# Fitting an antibody to a helical face of a putative nucleotidyltransferase

A surface that mixes charged and aromatic side chains sets a binder two tasks: covering the nonpolar parts, and supplying partners for the polar groups it takes out of water. The target here, a putative nucleotidyltransferase from Campylobacterales, presents such a surface, built largely from helices. The binder is an antibody Fv. None of these designs has been made or assayed, so all structures and binding effects are predictions.

Target sequence: MTKHNTLVSQQDILDYLKSIKPKLLKDGVTDLGLFGSYAKGTNTYFSDIDIALKTTDRFVKRLSGIEALIYLDNLKEQIKRYFRLPVDICDTASLSKEKKDKLLKGIIYV

Starting design: VH: EVQLVESGGGLVQPGGSLRLSCATSGYTSDNYDIHWVRQAPGKGLEWVASIDVENGNTNYNQRFKGRFTISLDKSKRTAYLQMNSLRAEDTAVYYCASAGPGGKEYWGQGTLVTVSS VL: DIQMTQSPSSLSASVGDRVTITCRASQSSRFEVGLDEHWYQQKPGKAPKVLISYFPHRQSGVPSRFSGSGSGTDFTLTISSLQPEDFATYYCQHEENDPWTFGQGTKVEIK

Predicted starting complex, target first:
Amino acid sequence: MTKHNTLVSQQDILDYLKSIKPKLLKDGVTDLGLFGSYAKGTNTYFSDIDIALKTTDRFVKRLSGIEALIYLDNLKEQIKRYFRLPVDICDTASLSKEKKDKLLKGIIYV
Amino acid sequence: EVQLVESGGGLVQPGGSLRLSCATSGYTSDNYDIHWVRQAPGKGLEWVASIDVENGNTNYNQRFKGRFTISLDKSKRTAYLQMNSLRAEDTAVYYCASAGPGGKEYWGQGTLVTVSS
Amino acid sequence: DIQMTQSPSSLSASVGDRVTITCRASQSSRFEVGLDEHWYQQKPGKAPKVLISYFPHRQSGVPSRFSGSGSGTDFTLTISSLQPEDFATYYCQHEENDPWTFGQGTKVEIK
């Protein structure tokens, strides 16, 4: 009970992602999901939070290349501040179908 | 469950010193901060200082101009607030609070510091 | 440093009323998703209790009648139907990586 109260759970991450999803959709970011050890249930105290998303044509047309990188870096930092854990963000827009199927195995979309 | 217990409050004369303690329990990792927040009688909340338990980084409200020092003894899971050159205006209930993952905060019940002749 | 201006300083209301408390930050947050704003409830003789963290995330166990809204520099706590246990003082708080900055507080009293 007490140890669980200080740990970040899969459900904690999913609830957070659900809360930010509407804003991301408005900004042109879709396919938001959790993958990696937290999605598989193999996470430890030191595990990174692996988040997948897709930047769309609408997103890229609104933001220049550097502005897009800043947006994603700010999002990563915000999630990192919230959970106090390392966060990796994977933009799936640049991945082939083959790579997505392999990398995102077990993904939980919100 | 995370618990925080303040101690060390009491009556002190102006110009005196006092050290407050904040004993913590229930954390299984160091990814949290400890904060001191005070509240003078009938007044609002005023942040005093913080320490990052993981890396030891400290931050201070500049209003106290180096009179207060926060520190941490990781082995005792205890944070301290050393208060020097105390003034009547420092009379307040002093809370310790922890801020951890997921926006979760835990607060102690506070310890009263009275600065009076 | 950021400053938080909270209004009103006090209000009187009846059980069942909709109550709105506002807070203005001196600077906008650079984070577009989830802001560095928090809302606390404090009852006499008790420590503050966080209601909403990193706007708009309501903390576990906080009734759904409490909600946060806002953008840029303007933030609002709304209690949709005031209950007897909601008569308390409410604080907004801004958190950048370092200092916590509290608003002055809003005392909600029985009319």
């Amino acid at each position: 009970m007490t140890k669980h109260n200080t740990l970040v759970s899969q459900q904690d991450i999913l609830d957070y992602l659900k809360s930010i999803k509407p804003k991301l959709l408005k900004d042109g970011v879709t396919d938001l999901g959790l993958f990696g050890s937290y999605a598989k249930g193999t996470n430890t105290y030191f595990s990174d939070i692996d988040i997948a998303l897709k930047t769309t044509d609408r997103f890229v047309k609104r933001l220049s290349g550097i502005e897009a990188l800043i947006y994603l870096d700010n999002l990563k930092e915000q999630i990192k501040r919230y959970f106090r854990l390392p966060v990796d963000i994977c933009d799936t827009a640049s991945l082939s179908k083959e790579k997505k199927d392999k990398l995102l195995k077990g993904i939980i979309y919100v | 469950e995370v618990q925080l217990v303040e101690s060390g409050g009491g009556l002190v004369q102006p110009g005196g010193s006092l050290r407050l303690s904040c004993a913590t329990s229930g954390y299984t990792s160091d990814n949290y901060d400890i904060h001191w927040v005070r509240q003078a009688p009938g007044k609002g909340l005023e942040w005093v200082a913080s320490i990052d338990v993981e890396n030891g980084n400290t931050n201070y409200n500049q209003r106290f101009k180096g009179r207060f020092t926060i520190s941490l003894d990781k082995s005792k899971r205890t944070a301290y607030l050393q208060m020097n050159s105390l003034r009547a205006e420092d009379t307040a209930v002093y809370y310790c609070a922890s801020a951890g993952p997921g926006g979760k905060e835990y607060w102690g019940q506070g310890t009263l510091v009275t600065v009076s002749s | 440093d950021i400053q938080m201006t909270q209004s009103p300083s006090s209000l009187s209301a009846s059980v069942g009323d909709r109550v709105t408390i506002t807070c203005r930050a001196s600077q906008s947050s650079r984070f577009e998703v989830g802001l560095d704003e928090h809302w606390y409830q404090q009852k006499p003789g008790k420590a503050p209790k966080v209601l909403i963290s990193y706007f708009p995330h309501r903390q576990s166990g906080v009734p759904s009648r409490f909600s946060g809204s806002g953008s840029g520099t303007d933030f609002t706590l709304t209690i949709s139907s005031l209950q007897p246990e909601d008569f308390a003082t409410y604080y907004c708080q801004h958190e950048e990586n370092d200092p916590w900055t509290f608003g002055q507080g809003t005392k909600v009293e029985i009319k």

Numbering is sequential along each chain and follows no antibody scheme. Binder residues are marked VH or VL, and unmarked residues belong to the target. Each round is compared with the reference, the best design so far.

## Round 1

Variant VH G100L + VH G103K has lower predicted affinity than the reference. Both glycines lie in CDR-H3, where VH G100 hydrogen-bonds to R84 through its backbone and VH G103 grazes Y82. The variant cannot be placed reliably, so its contacts are unknown. Added side chains may crowd the loop or restrict its shape.

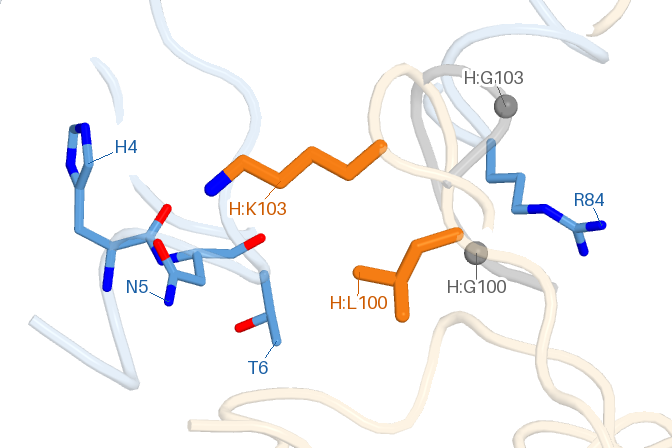
VH G100L + VH G103K overlaid on the earlier pose near T6 and R84, with old side chains gray, new ones orange and target residues blue. Throughout, dashed lines are the polar contacts of just the one model drawn; a bond that most other predictions lack is treated as absent in the text.

## Round 2

Benchmarked against the reference, VH G26A + VH N31K + VH G103N ranks lower for predicted binding. The glycines only brush T6 and Y82, but VH N31, in CDR-H1, lies against R84 and hydrogen-bonds to its backbone. No dependable pose emerges, though lysine beside that arginine could cause repulsion.

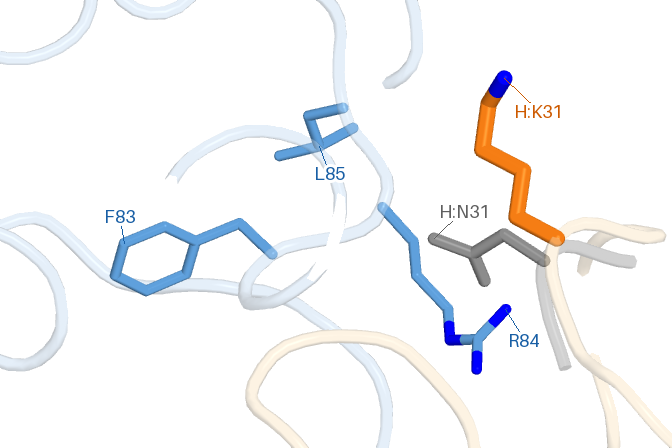
VH N31K beside F83, R84 and L85.

## Round 3

With VH P101R + VL D36L + VL Y54D, the binder's hold is predicted to loosen. In the reference, VH P101 rests on F83 and R84, VL D36 forms a salt bridge with R81, and VL Y54 meets Y82. The new arrangement is uncertain, but leucine cannot pair with a charge, and the other edits introduce charges beside aromatic rings.

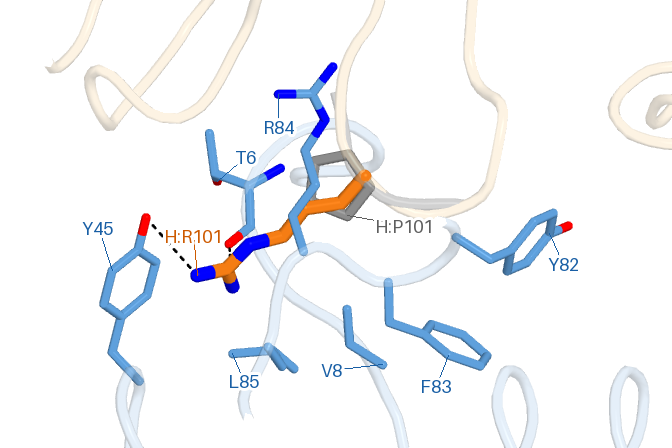
VH P101R near Y82, F83 and R84.

## Round 4

In VH G100A + VH K104N + VL R30Q, the modelled interaction weakens. The edits affect the backbone partner of R84, a marginal contact with D12 and a hydrogen bond to N74, respectively. Without a trustworthy pose, the cause remains open.

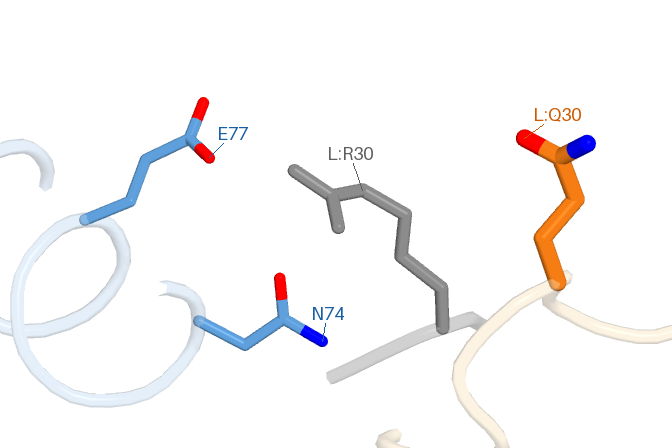
VL R30Q overlaid on the earlier pose beside N74 and E77.

## Round 5

For VH D33P + VH P101Y, predicted affinity is lower than the reference's. Both original residues engage R84, the aspartate by a salt bridge and the proline by packing. The variant finds no clear placement, plausibly because R84 loses its countercharge while a bulky ring arrives alongside.

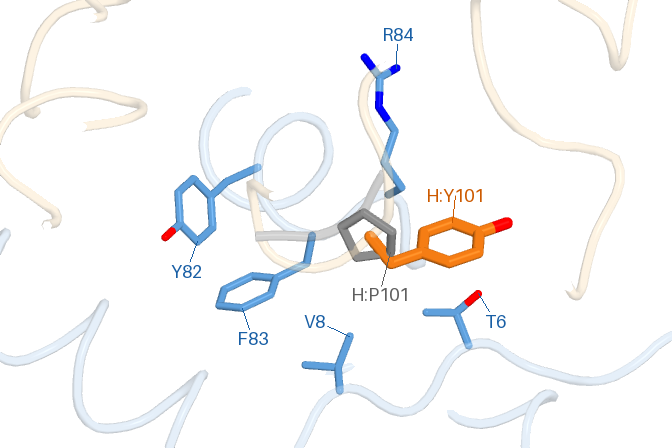
VH P101Y near Y82, F83 and R84.

## Round 6

Set against the reference, VH G102I + VL E32Y ranks higher for predicted binding. VH G102 holds Y82 only through its backbone. Isoleucine keeps the backbone-to-backbone hydrogen bond, gives up the bond to the Y82 side chain, and packs against D12, Y82 and F83. VL Y32 settles on K23, which the glutamate only grazed, while VL V33 leaves that lysine. Greater nonpolar burial probably helps, and both edits enter the reference.

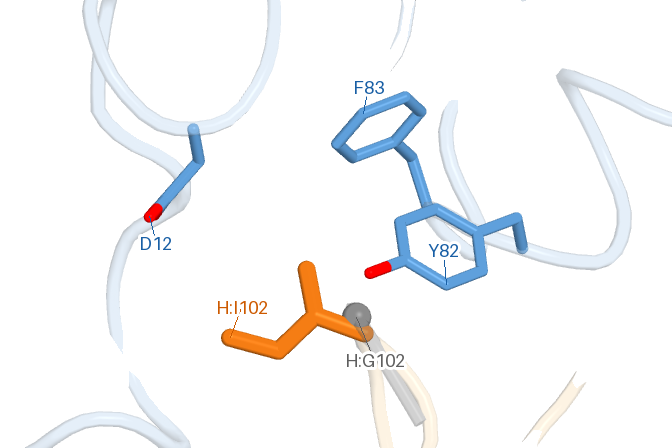
VH G102I beside D12, Y82 and F83.

## Round 7

Provided VH S29H + VH G100D is present, the hold is expected to loosen sharply. VH S29 scarcely reaches T6, whereas VH G100 bonds to R84. The pose is unresolved. Leucine, alanine and aspartate at VH 100 all appear in poorer variants, suggesting a need for glycine's small size or flexibility.

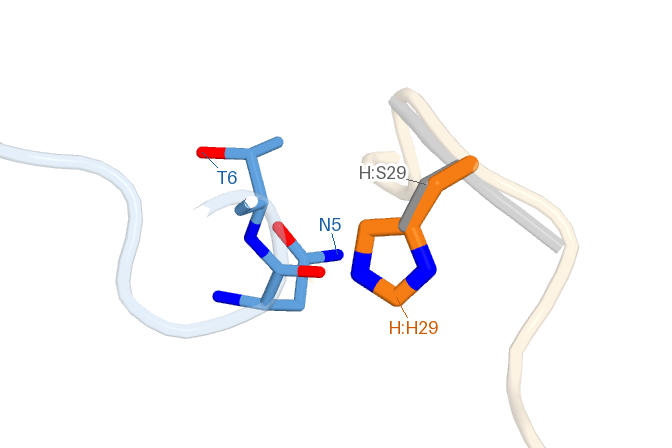
VH S29H overlaid on the earlier pose near N5 and T6.

## Round 8

In VH E54S + VL F31Y, the predicted interaction is greatly weakened. VH E54 has no lasting target contact, while VL F31 lies against N74, Q78 and R81. No credible pose shows where the added hydroxyl goes, and the contacts leave the loss unexplained.

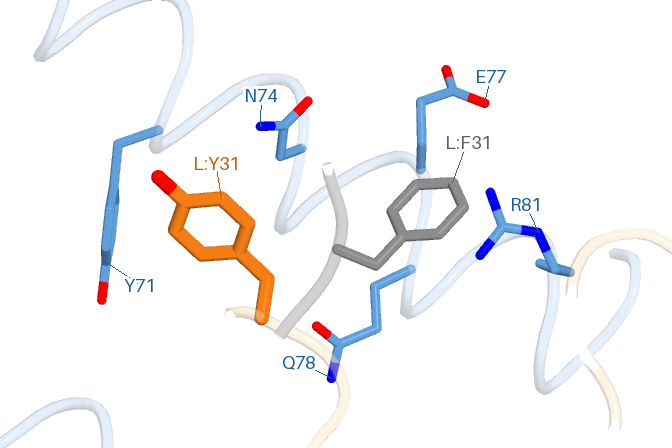
VL F31Y near N74, Q78 and R81.

## Round 9

Variant VH G26S + VH P101G + VH Y106W has far lower computed affinity. VH G26 skims N5, and VH Y106 makes no steady contact. Although the variant's placement is doubtful, glycine removes the proline ring from F83 and R84 and may leave CDR-H3 too flexible.

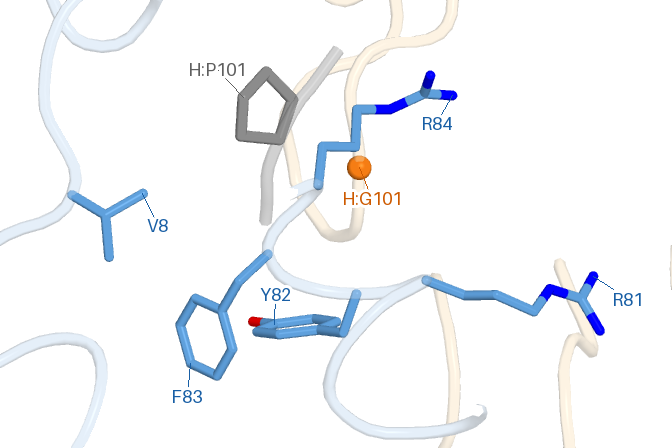
VH P101G overlaid on the earlier pose near Y82, F83 and R84.

## Round 10

Compared with the reference, VL F31I + VL L35N + VL H57Q ranks lower for predicted binding. VL I31 only brushes N74, abandoning the ring's packing. VL Q57 exchanges packing on Y16 and Y82 and a hydrogen bond to S19 for glancing contacts. VL 35 stays marginal, moving from Q78 to K23. The loss of two rings from the surface is a likely cost.

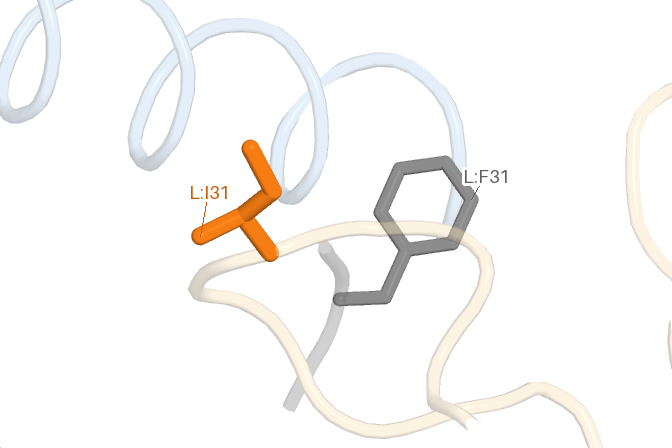
VL F31I with the old binder overlaid on the new pose and no target residue near enough to draw.

## Round 11

With VH G26Q + VH Y27V + VH I102V, the hold is predicted to stay about the same. The pose shifts, and both CDR-H1 positions lose touch with N5. VH V102 keeps isoleucine's contacts and adds a hydrogen bond from its backbone to Y82, while VL V33 regains K23. The N5 contacts seem dispensable or compensated, and the reference stays.

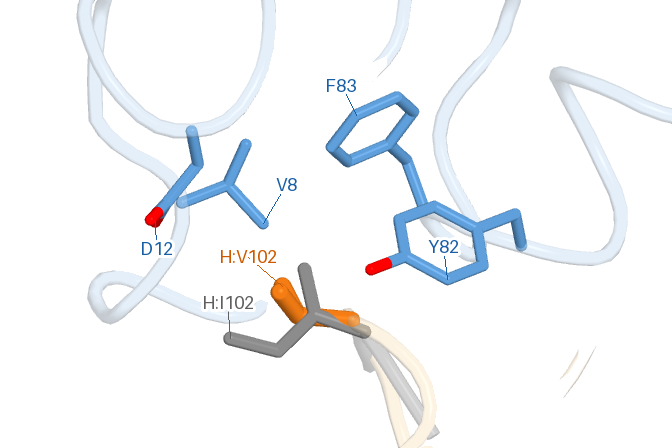
VH I102V beside D12, Y82 and F83.

## Round 12

In VL F31Y + VL Y54L, the modelled interaction is much weaker. The edits alter the ring lying on N74, Q78 and R81 and remove the one lying on Y82. No firm pose results, but leucine may match the flat face of Y82 poorly.

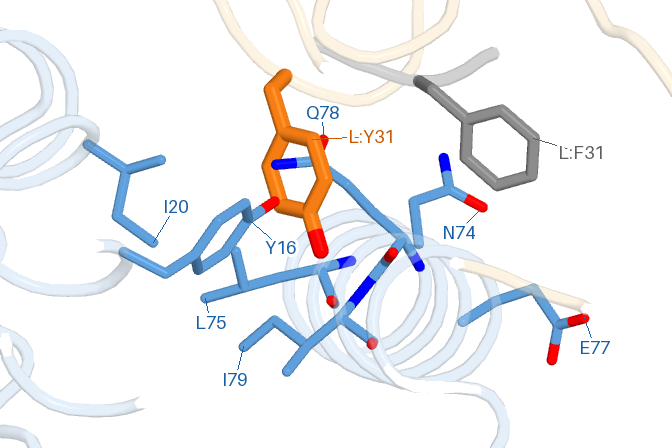
VL F31Y overlaid on the earlier pose near N74, E77 and Q78.

## Round 13

For VH Y27F + VH P101L, predicted affinity falls far below the reference's. VH Y27 rests on N5, and VH P101 on F83 and R84; their replacements cannot be located with confidence. Arginine, tyrosine, glycine and leucine at VH 101 all accompany losses, hinting that proline's backbone constraint matters.

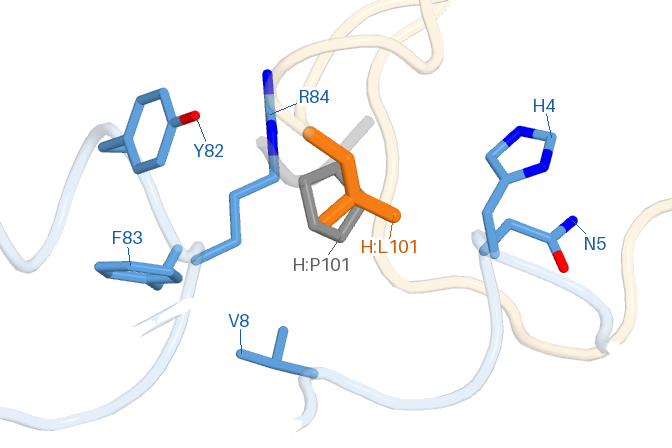
VH P101L overlaid on the earlier pose near Y82, F83 and R84.

## Round 14

Benchmarked against the reference, VH N31F + VH I102L + VL F31Y ranks higher for predicted binding. VH L102 retains isoleucine's contacts, and VH F31, like the asparagine, only grazes R84. The pose shifts, however. VL Y31 now packs on L63, E67 and I70, its backbone bonding to N74, and VL R30 gains packing on L63 and hydrogen bonds to R62.

Since VL F31Y also appears in the steep losses of rounds 8 and 12, its value probably depends on accompanying edits that let it reach this more hydrophobic patch. All three edits are carried forward.

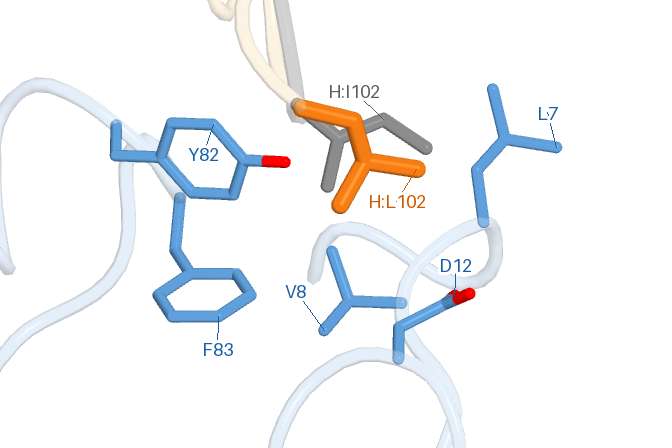
VH I102L beside D12, Y82 and F83.

## Round 15

Provided VH L102P + VL D36G is present, the hold is expected to loosen greatly. VH L102 pairs backbones with Y82, while VL D36 packs on Q78 and forms a salt bridge with R81. The variant has no convincing pose. Proline lacks a backbone NH and glycine a charge, so either polar link could be lost.

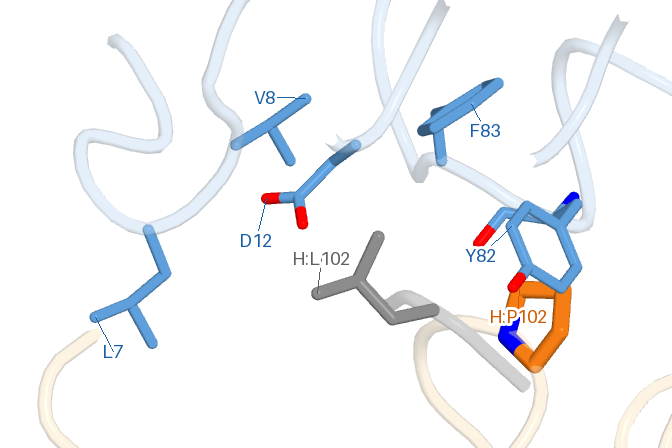
VH L102P overlaid on the earlier pose near D12, Y82 and F83.

## Round 16

In VH F31N + VL Y54F, the predicted interaction is strengthened. The restored VH N31 only skims L7 and R84. VL F54 keeps Y82 and also packs on R81, suggesting that the ring serves here without a hydroxyl. The contacts explain the gain only partly, since VL E95 loses a salt bridge with R81 and the VL R30 backbone loses its bond to R62. This variant becomes the reference.

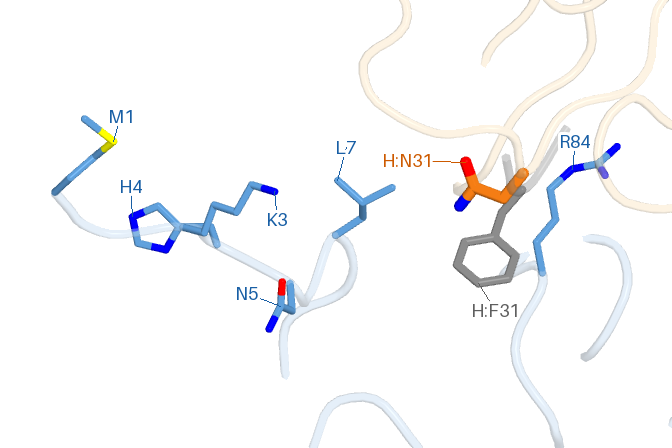
VH F31N near L7 and R84.

## Round 17

Variant VH L102I + VL H57I has lower predicted affinity. VH I102 keeps Y82 and F83 but no longer packs on D12. VL I57 packs on Y16 and Y82 but cannot make histidine's hydrogen bond to Y82. As isoleucine at VH 102 was part of an earlier gain, the missing bond is a reasonable suspect.

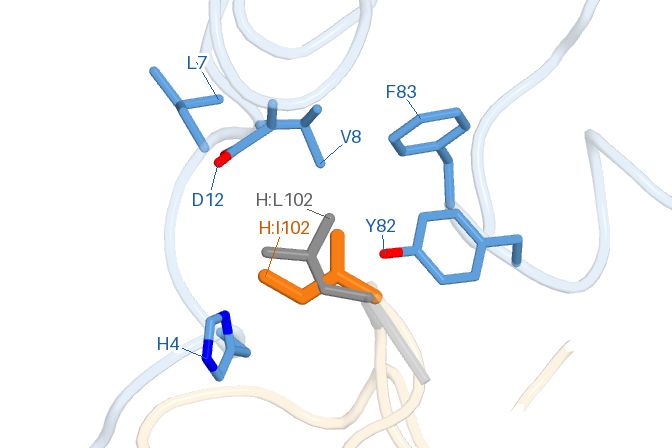
VH L102I beside D12, Y82 and F83.

## Round 18

Set against the reference, VH L102M + VL Y32E ranks lower for predicted binding. Methionine reproduces leucine's contacts. VL 32 remains at the fringe of Y71 and N74 and loses its light touch on Q78. VL V33 stops packing on N74, while the VL R30 backbone regains R62. These small changes give no clear explanation.

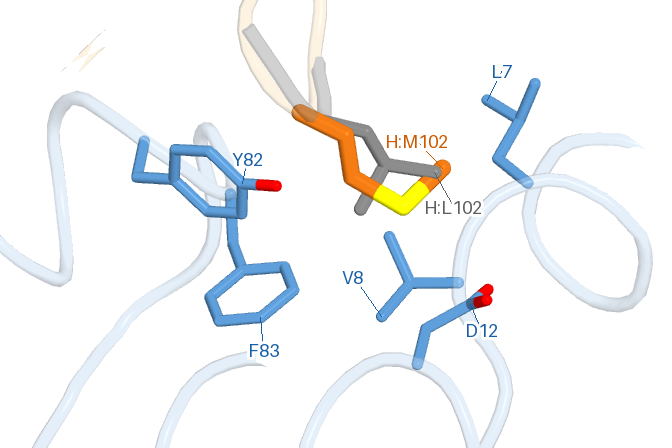
VH L102M beside D12, Y82 and F83.

## What the target wants from a binder

The best design comes from round 16 and differs from the start by VH G102L + VL F31Y + VL E32Y + VL Y54F. Its predicted binding is far better than the start's, and its interface is modelled with moderate confidence.

Final design: VH: EVQLVESGGGLVQPGGSLRLSCATSGYTSDNYDIHWVRQAPGKGLEWVASIDVENGNTNYNQRFKGRFTISLDKSKRTAYLQMNSLRAEDTAVYYCASAGPLGKEYWGQGTLVTVSS VL: DIQMTQSPSSLSASVGDRVTITCRASQSSRYYVGLDEHWYQQKPGKAPKVLISFFPHRQSGVPSRFSGSGSGTDFTLTISSLQPEDFATYYCQHEENDPWTFGQGTKVEIK

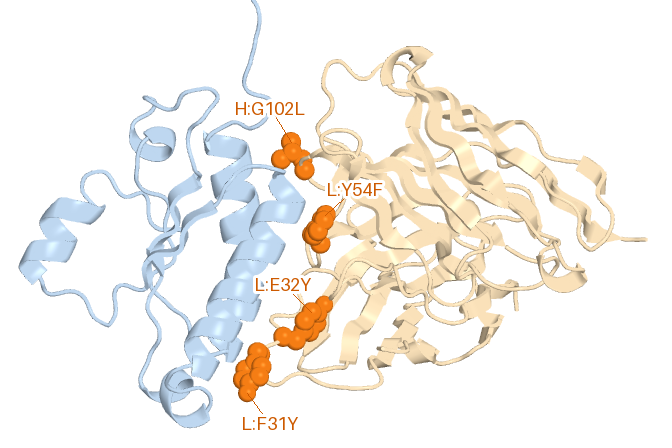
The final complex, with the target pale blue, the binder pale orange and side chains that differ from the start as orange spheres.

Because every round combines edits, each preference is an inference. Around Y82 and F83, the predictions favor an aliphatic side chain at VH 102, with leucine in the best design, and a backbone able to bond to Y82. They also favor an aromatic ring at VL 54 and a hydrogen-bonding histidine at VL 57. Each flanking arginine has an acidic partner: VH D33 for R84 and VL D36 for R81.

In the final pose, VL Y31 covers L63, I70 and Y71 and hydrogen-bonds to E67, which also forms a salt bridge with VL R30. Tyrosine is favored at VL 31 only in this setting. Nearby, VL V33 packs on Y71 and L75, and VL L35 on I20.

The predictions argue against replacing VH G100 or VH P101, putting proline at VH 102, removing either aspartate, or giving up the rings at VL 31, VL 54 and VL 57.